Q: What chemical problem does this site pose for a nanobody?

A: The target, a glyoxalase/fosfomycin resistance/dioxygenase domain-containing protein from Pedobacter, presents hydrophobic helix and strand surfaces beside closely spaced acidic and basic residues. A binder has to cover the former while accommodating both charges. All structures and binding outcomes here are computed predictions, not measurements.

Q: These are the sequences, each numbered sequentially, without an antibody numbering scheme.

Target: MSNVIRYASVYIQNETESISFYTQYLKFTFCENVKLGVDEEWWILRKDERAETGIILIKLSTKALSKSTLILHTHDCILAYCRLREAGATELSTPLYSSLGLSFSFYDPNGNKIMLLEERKYNDLEI

Starting nanobody: QVQLVESGGGLVQAGGSLRLSCVVSGSISSDDVMGWYRQAPGKQRELVAAITSEGYTAYVDSVKGRFTISKDNAKKTVYLQMNSLKPEDTADYFCNLDRRRRGRGDVWGQGTQVTVSS

Computed backbone of the complex, before any changes:
């Protein structure tokens, strides 16, 4: 099977503020700006230019009200939590175990939810 | 084979203090992350405090300024000093060893109950 997720997308209101959030806190790299006619504009972010996946920040000419949740992998959830707090991120949820593993969430400037997830083998955790 | 044994829990009045200890038996790596989690009835197990291998300490907001995590590498022991205890701190407290090196997985202790009476 050859289908894979290539990009996830979120709606944004301010490109400068949004690009800063995703590059500063989540360490994405801005790669490309694409204009799709008069009503839609994209900012493409990847971890580096060779990465096969990434995020597209979508600005529409009308104000978008829908919010999305992005679930991103982290190798070390607790370290990520510490580093984000030290960098000034606010509204971080308490790291919790679930059936998927250890995770916490916070929000981008547009109200999109960002969840950082460190997956764990569930049979070692009886919660 | 690694085991964690917690001790130091008990009943204490609001405003009081307790010190939890977690002794690790078996092999640990310098990269391993140790921490304390708690679980109240009907709730998910949540982080309280952790020490990463890089020396960072993490505290959740509800305990920051009141709880202190520390470790003694020679004794393979992690401590949680709990001051200014509140009834909402009542929970089972679990020590966790997060083995960062490939193939190890998490290790949990059996837990120690902390009950804070009003």
């Amino acid at each position: 099977m050859s289908n894979v997720i290539r990009y996830a997308s979120v709606y944004i209101q301010n490109e400068t503020e949004s690009i800063s959030f995703y590059t500063q806190y989540l360490k994405f790299t801005f790669c490309e700006n694409v204009k799709l006619g008069v009503d839609e504009e994209w900012w493409i972010l990847r971890k580096d230019e060779r990465a096969e996946t990434g995020i597209i920040l979508i600005k529409l000419s009308t104000k978008a009200l829908s919010k999305s949740t992005l679930i991103l992998h982290t190798h070390d959830c607790i370290l990520a939590y510490c580093r984000l707090r030290e960098a000034g991120a606010t509204e971080l949820s308490t790291p919790l175990y679930s059936s998927l593993g250890l995770s916490f969430s916070f929000y981008d400037p547009n109200g999109n939810k960002i969840m950082l997830l460190e997956e764990r083998k569930y049979n070692d955790l009886e919660i | 084979q690694v085991q964690l044994v917690e001790s130091g829990g008990g009943l204490v009045q609001a405003g009081g203090s307790l010190r939890l200890s977690c002794v690790v038996s078996g092999s640990i790596s310098s990269d391993d992350v140790m921490g304390w989690y708690r679980q109240a009835p009907g709730k998910q197990r949540e982080l309280v405090a952790a020490i990463t291998s890089e020396g960072y300490t993490a505290y959740v907001d509800s305990v920051k300024g009141r709880f202190t995590i520390s470790k003694d590498n020679a004794k393979k022991t992690v401590y949680l000093q709990m001051n200014s205890l509140k009834p909402e701190d009542t929970a089972d407290y679990f020590c966790n060893l997060d083995r960062r090196r490939r193939g190890r997985g998490d290790v949990w202790g059996q837990g120690t109950q902390v009950t804070v009476s009003s």

Each variant makes substitutions in the template, the best binder so far. Is E54→Y with R100→Y a predicted upgrade?

A: No, a downgrade, with no reliable pose. In the template, E54 of CDR2 forms a salt bridge with target R83, while R100 of CDR3 pairs with target D76 and E118. Tyrosine supplies neither charge, though either substitution could be responsible.

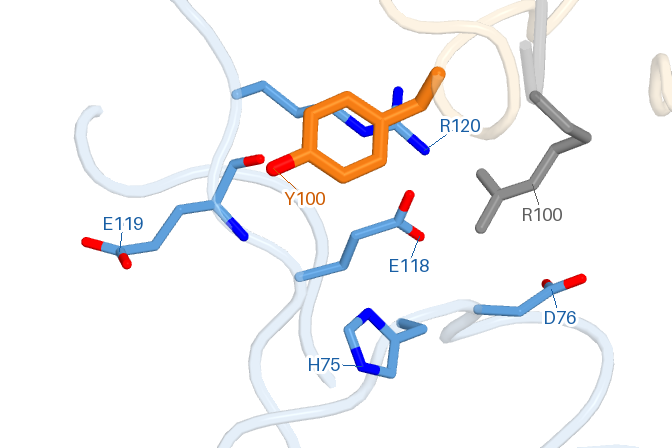
R100→Y, overlaid on the template's pose near target H75, D76, E118 and R120, with the old side chain gray, the new orange and target residues blue. These views use one predicted model apiece and draw its polar contacts as dashes; the text counts only contacts that most of the models share.

Q: Y56→D with D98→G: gain, loss or wash?

A: A predicted loss, and the pose is uncertain. The binder gives up a CDR2 ring resting against target L79 and E86, plus a CDR3 salt bridge to target R120. Aspartate probably suits that leucine and glutamate poorly, but its effect isn't isolated.

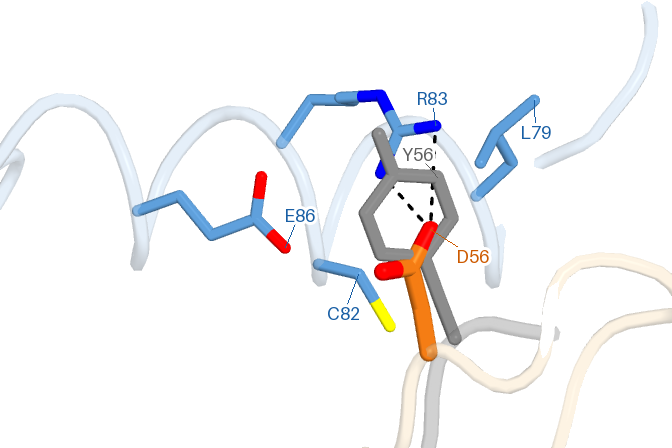
Y56→D near target L79, C82, R83 and E86.

Q: Would E54→M with Y59→N make the complex more or less stable?

A: Less stable, as modelled. Binder M54 trades the salt bridge to target R83 for contact with target L79. In CDR2, N59 retains the backbone hydrogen bond to target R85, as a side-chain swap can. The missing charge pair is a plausible cause.

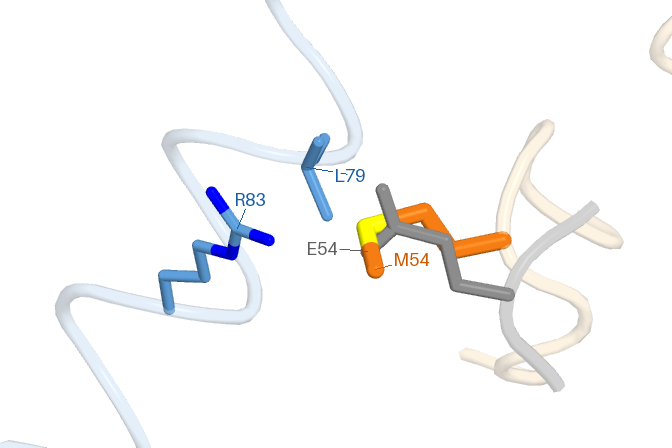
E54→M beside target L79 and R83.

Q: Does A50→K increase binding, decrease it or leave it unchanged?

A: Predicted binding decreases sharply, and no dependable pose emerges. This CDR2 alanine lies against target I78. A long, charged lysine probably cannot fit that close, hydrophobic contact.

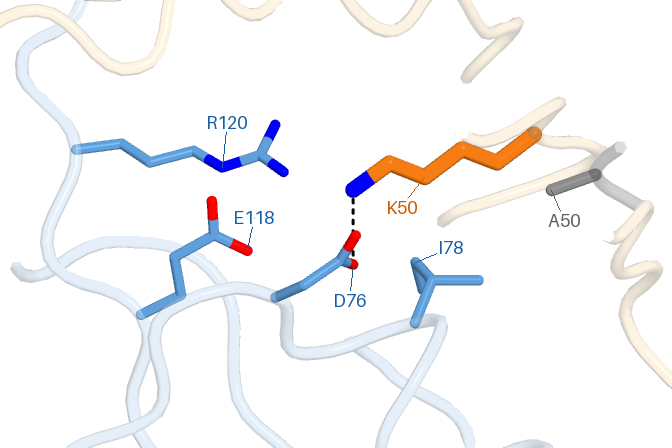
A50→K with target D76, I78, E118 and R120.

Q: True or false: T52→P weakens binding.

A: False; predicted binding hardly shifts. The CDR2 threonine has no consistent target contact, and proline only grazes target I78 and C82. Binder R101 takes over R100's salt bridge to target D76, perhaps an even exchange. The template keeps T52.

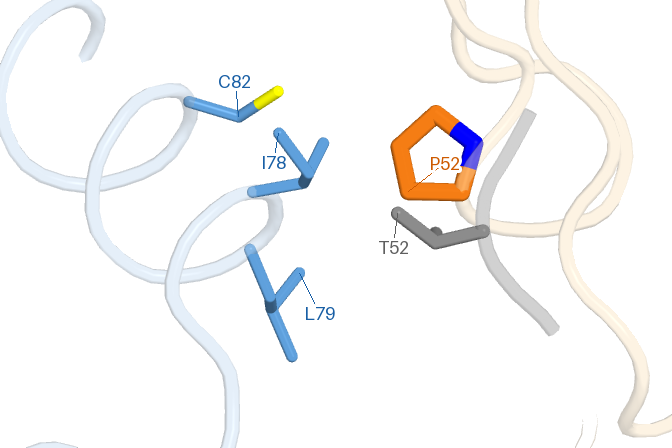
T52→P near target I78, L79 and C82.

Q: Is R100→L with D106→N neutral?

A: No, it is predicted to be very detrimental, leaving the pose unresolved. Both CDR3 charges go: R100 pairs with target D76 and E118, and D106 with target R120, while also hydrogen bonding to target Y97. Neutral replacements presumably leave this charged patch poorly matched.

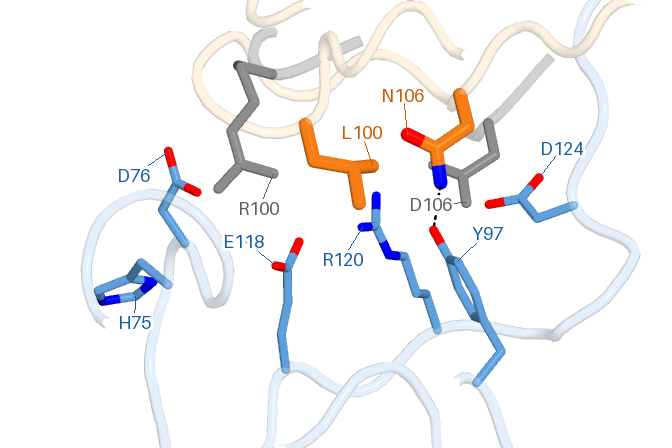
R100→L and D106→N amid target H75, D76, Y97, E118 and R120.

Q: Does Y56→T with R100→Q improve on the template?

A: No, it is a predicted step down, without a trustworthy pose. Threonine offers less surface than tyrosine to target L79. Glutamine can donate hydrogen bonds but cannot replace arginine's salt bridges to the target's acids. Either change could matter.

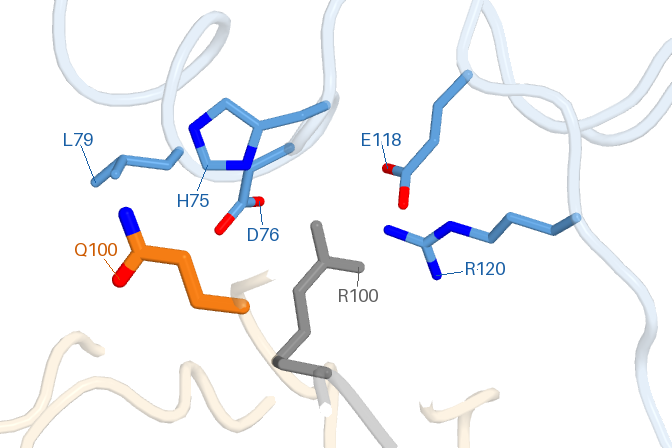
R100→Q near target H75, D76, E118 and R120.

Q: A quick check on N96→L with R100→M: gain, loss or wash?

A: A large predicted loss, with no settled pose. N96 in CDR3 only brushes target Y97, so it has little direct contact to lose. Methionine is long and flexible like arginine but uncharged, which again suggests that target D76 and E118 favor a cation, although L96 may contribute.

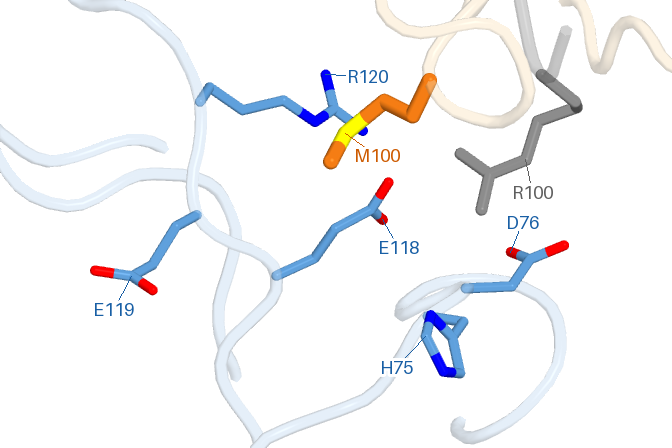
R100→M, overlaid on the template's pose near target H75, D76, E118 and R120.

Q: With D98→Y, is the complex more or less stable?

A: More stable in the prediction, so this becomes the template. Binder D98 pairs with target R120 but also sits near the like charge of target E118. Tyrosine lies against that arginine instead. Relief from repulsion may outweigh the lost salt bridge and a few contacts lost elsewhere, including binder Y37's with target Y97.

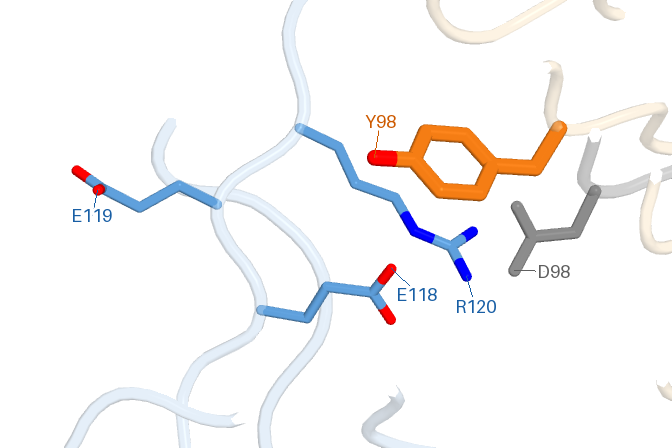
D98→Y beside target E118, E119 and R120.

Q: How would you classify the effect of Y98→N with R99→L on binding?

A: Greatly decreased, by prediction, and the binder has no convincing pose. It loses both the ring against target R120 and the salt bridge from CDR3's R99 to target E126. This variant cannot separate the two effects.

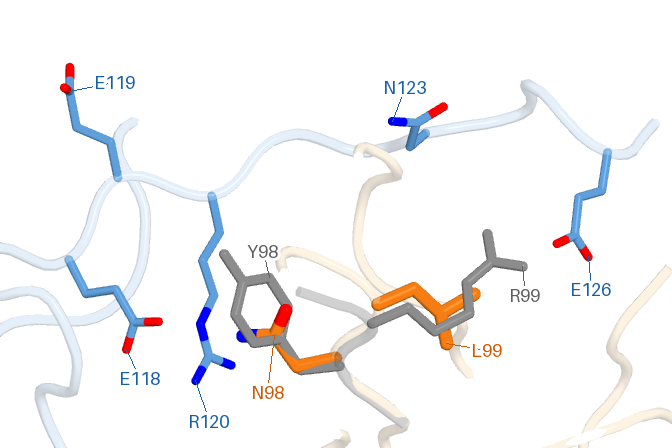
Y98→N and R99→L, overlaid on the template's pose near target E118, R120, N123 and E126.

Q: True or false: Y59→D with R100→K makes a weaker binder.

A: False; it is predicted to be stronger, and both substitutions enter the template. Binder D59 keeps the backbone hydrogen bond to target R85 and adds a salt bridge to it. K100 still pairs with target D76, though no longer with target E118. The new charge pair may drive the gain, but neither substitution is tested alone.

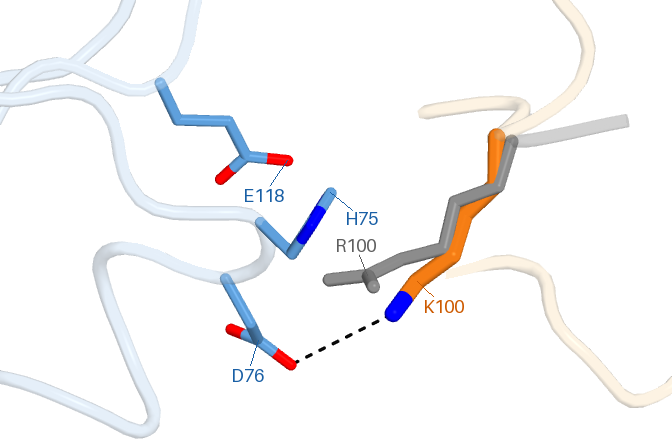
R100→K with target H75, D76 and E118.

Q: Is A58→V with Y98→N a neutral change?

A: No, it is modelled as beneficial, and both carry forward. In CDR2, alanine scarcely reaches target I78 and C82, whereas valine settles against target Y81 and C82. Binder N98 replaces ring contact with hydrogen bonds to target Y97, E118 and R120; an uncharged amide can donate to an acid and accept from a base. Credit can't be divided, but this makes R99→L the likelier cause of the earlier loss involving Y98→N.

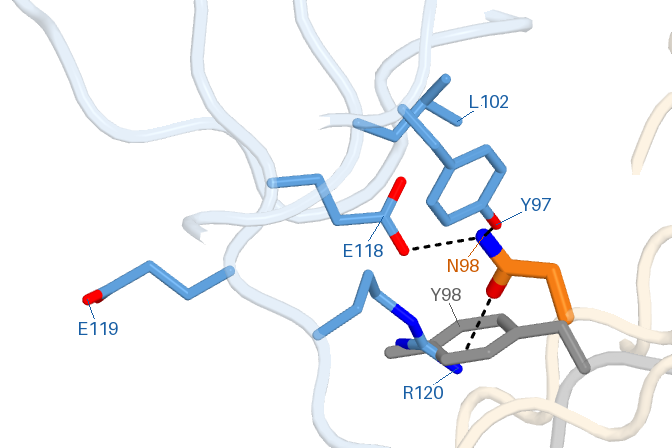
Y98→N among target Y97, L102, E118 and R120.

Q: Is E54→Q with V58→W an upgrade?

A: No, a steep predicted downgrade, with no credible pose. Glutamine cannot keep the salt bridge to target R83, and tryptophan may be too bulky where valine meets target Y81 and C82. Either could explain it.

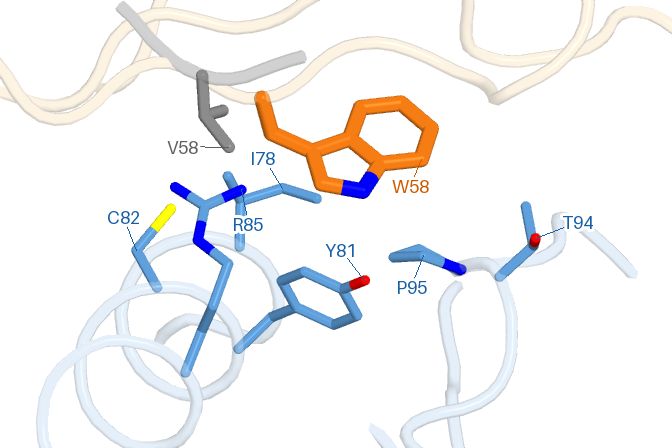
V58→W near target I78, Y81, C82, R85 and P95.

Q: Gain, loss or wash for E54→Y with N98→D?

A: A heavy predicted loss. Binder Y54 makes no lasting contact, giving up target L79 and R83. D98 trades the amide's hydrogen bonds for a salt bridge to target R120 and a like-charge encounter with target E118. Both changes plausibly hurt.

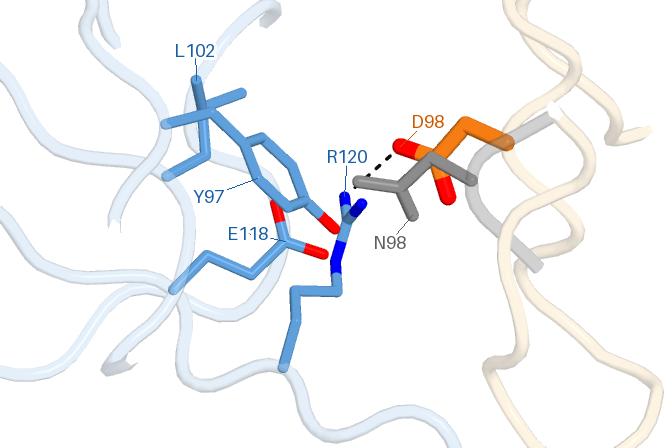
N98→D beside target Y97, L102, E118 and R120.

Q: Would S53→N leave the complex more or less stable?

A: Less stable, according to the prediction. This CDR2 serine hydrogen bonds to target D76, while asparagine finds no regular partner. Binder K100 also loses its hydrogen bond to the backbone of target H75. The short hydroxyl seems to fit better.

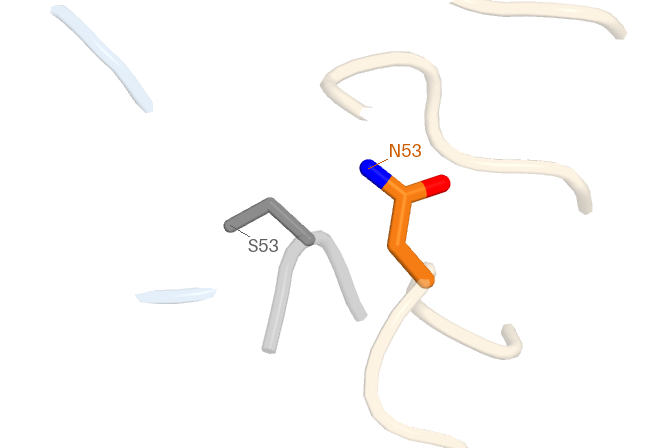
S53→N, with the previous binder overlaid on the new pose and no target residue close enough to draw.

Q: Is binding increased, decreased or unchanged by N98→W?

A: Strongly decreased, as computed. Tryptophan touches target Y97, G101, L102, E118 and R120, but of asparagine's hydrogen bonds it keeps only the one to E118. Binder R99 also loses its backbone hydrogen bond to target R120. Since tyrosine is tolerated here, the larger indole may be displacing its neighbors despite its added contacts.

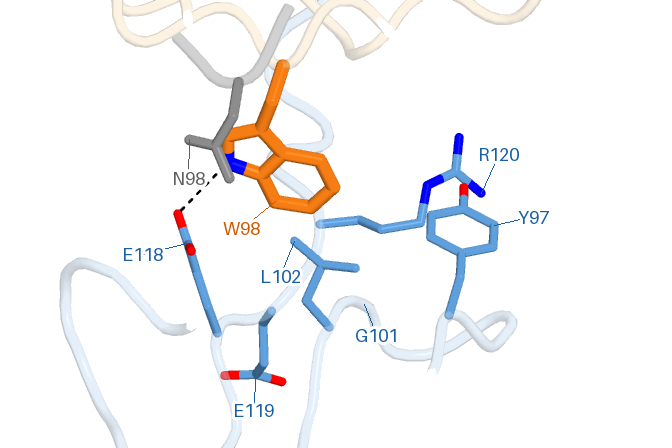
N98→W among target Y97, G101, L102, E118 and R120.

Q: Which design comes out best overall?

A: The template carrying A58→V, Y59→D, D98→N and R100→K. It is predicted to bind far better than the start, with a confidently modelled interface.

Final nanobody: QVQLVESGGGLVQAGGSLRLSCVVSGSISSDDVMGWYRQAPGKQRELVAAITSEGYTVDVDSVKGRFTISKDNAKKTVYLQMNSLKPEDTADYFCNLNRKRRGRGDVWGQGTQVTVSS

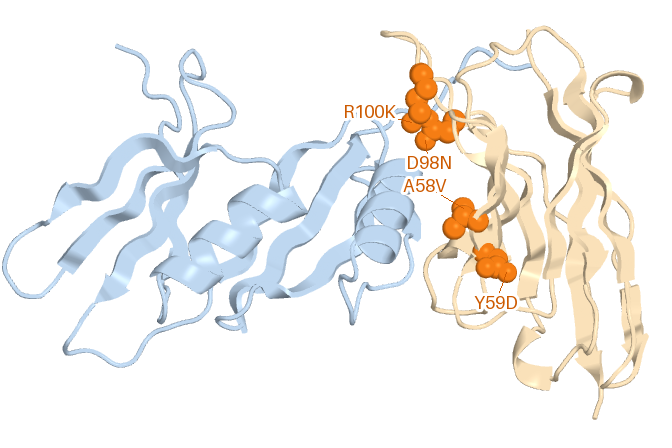
The final complex, with the target pale blue, the binder pale orange and side chains that differ from the start as orange spheres.

Q: What does this target want from a binder?

A: In CDR3, the predictions favor a small, neutral hydrogen-bonding residue at 98, between target E118 and R120. Around it they favor matched charges: a cation at 100 for target D76 and E118, R99 for target E126, and D106 for target R120.

In CDR2, they favor serine at 53 for target D76, glutamate at 54 for target R83, tyrosine at 56 over target L79, and a modest hydrophobe at 58 against target Y81 and C82. D59 holds target R85 through a backbone hydrogen bond, though its salt bridge is absent from the final model.

The framework, never varied, also carries the interface: binder R45 and L47 pair backbones with target Y97 and P95, while binder Y37 and W108 lie against target Y97.

The clearest single substitutions to avoid are lysine at 50, tryptophan at 98 and, less severely, asparagine at 53. Mostly on the evidence of paired substitutions, the predictions also disfavor an acid at 98, great bulk at 58, and removing the charges at 54, 99, 100 or 106.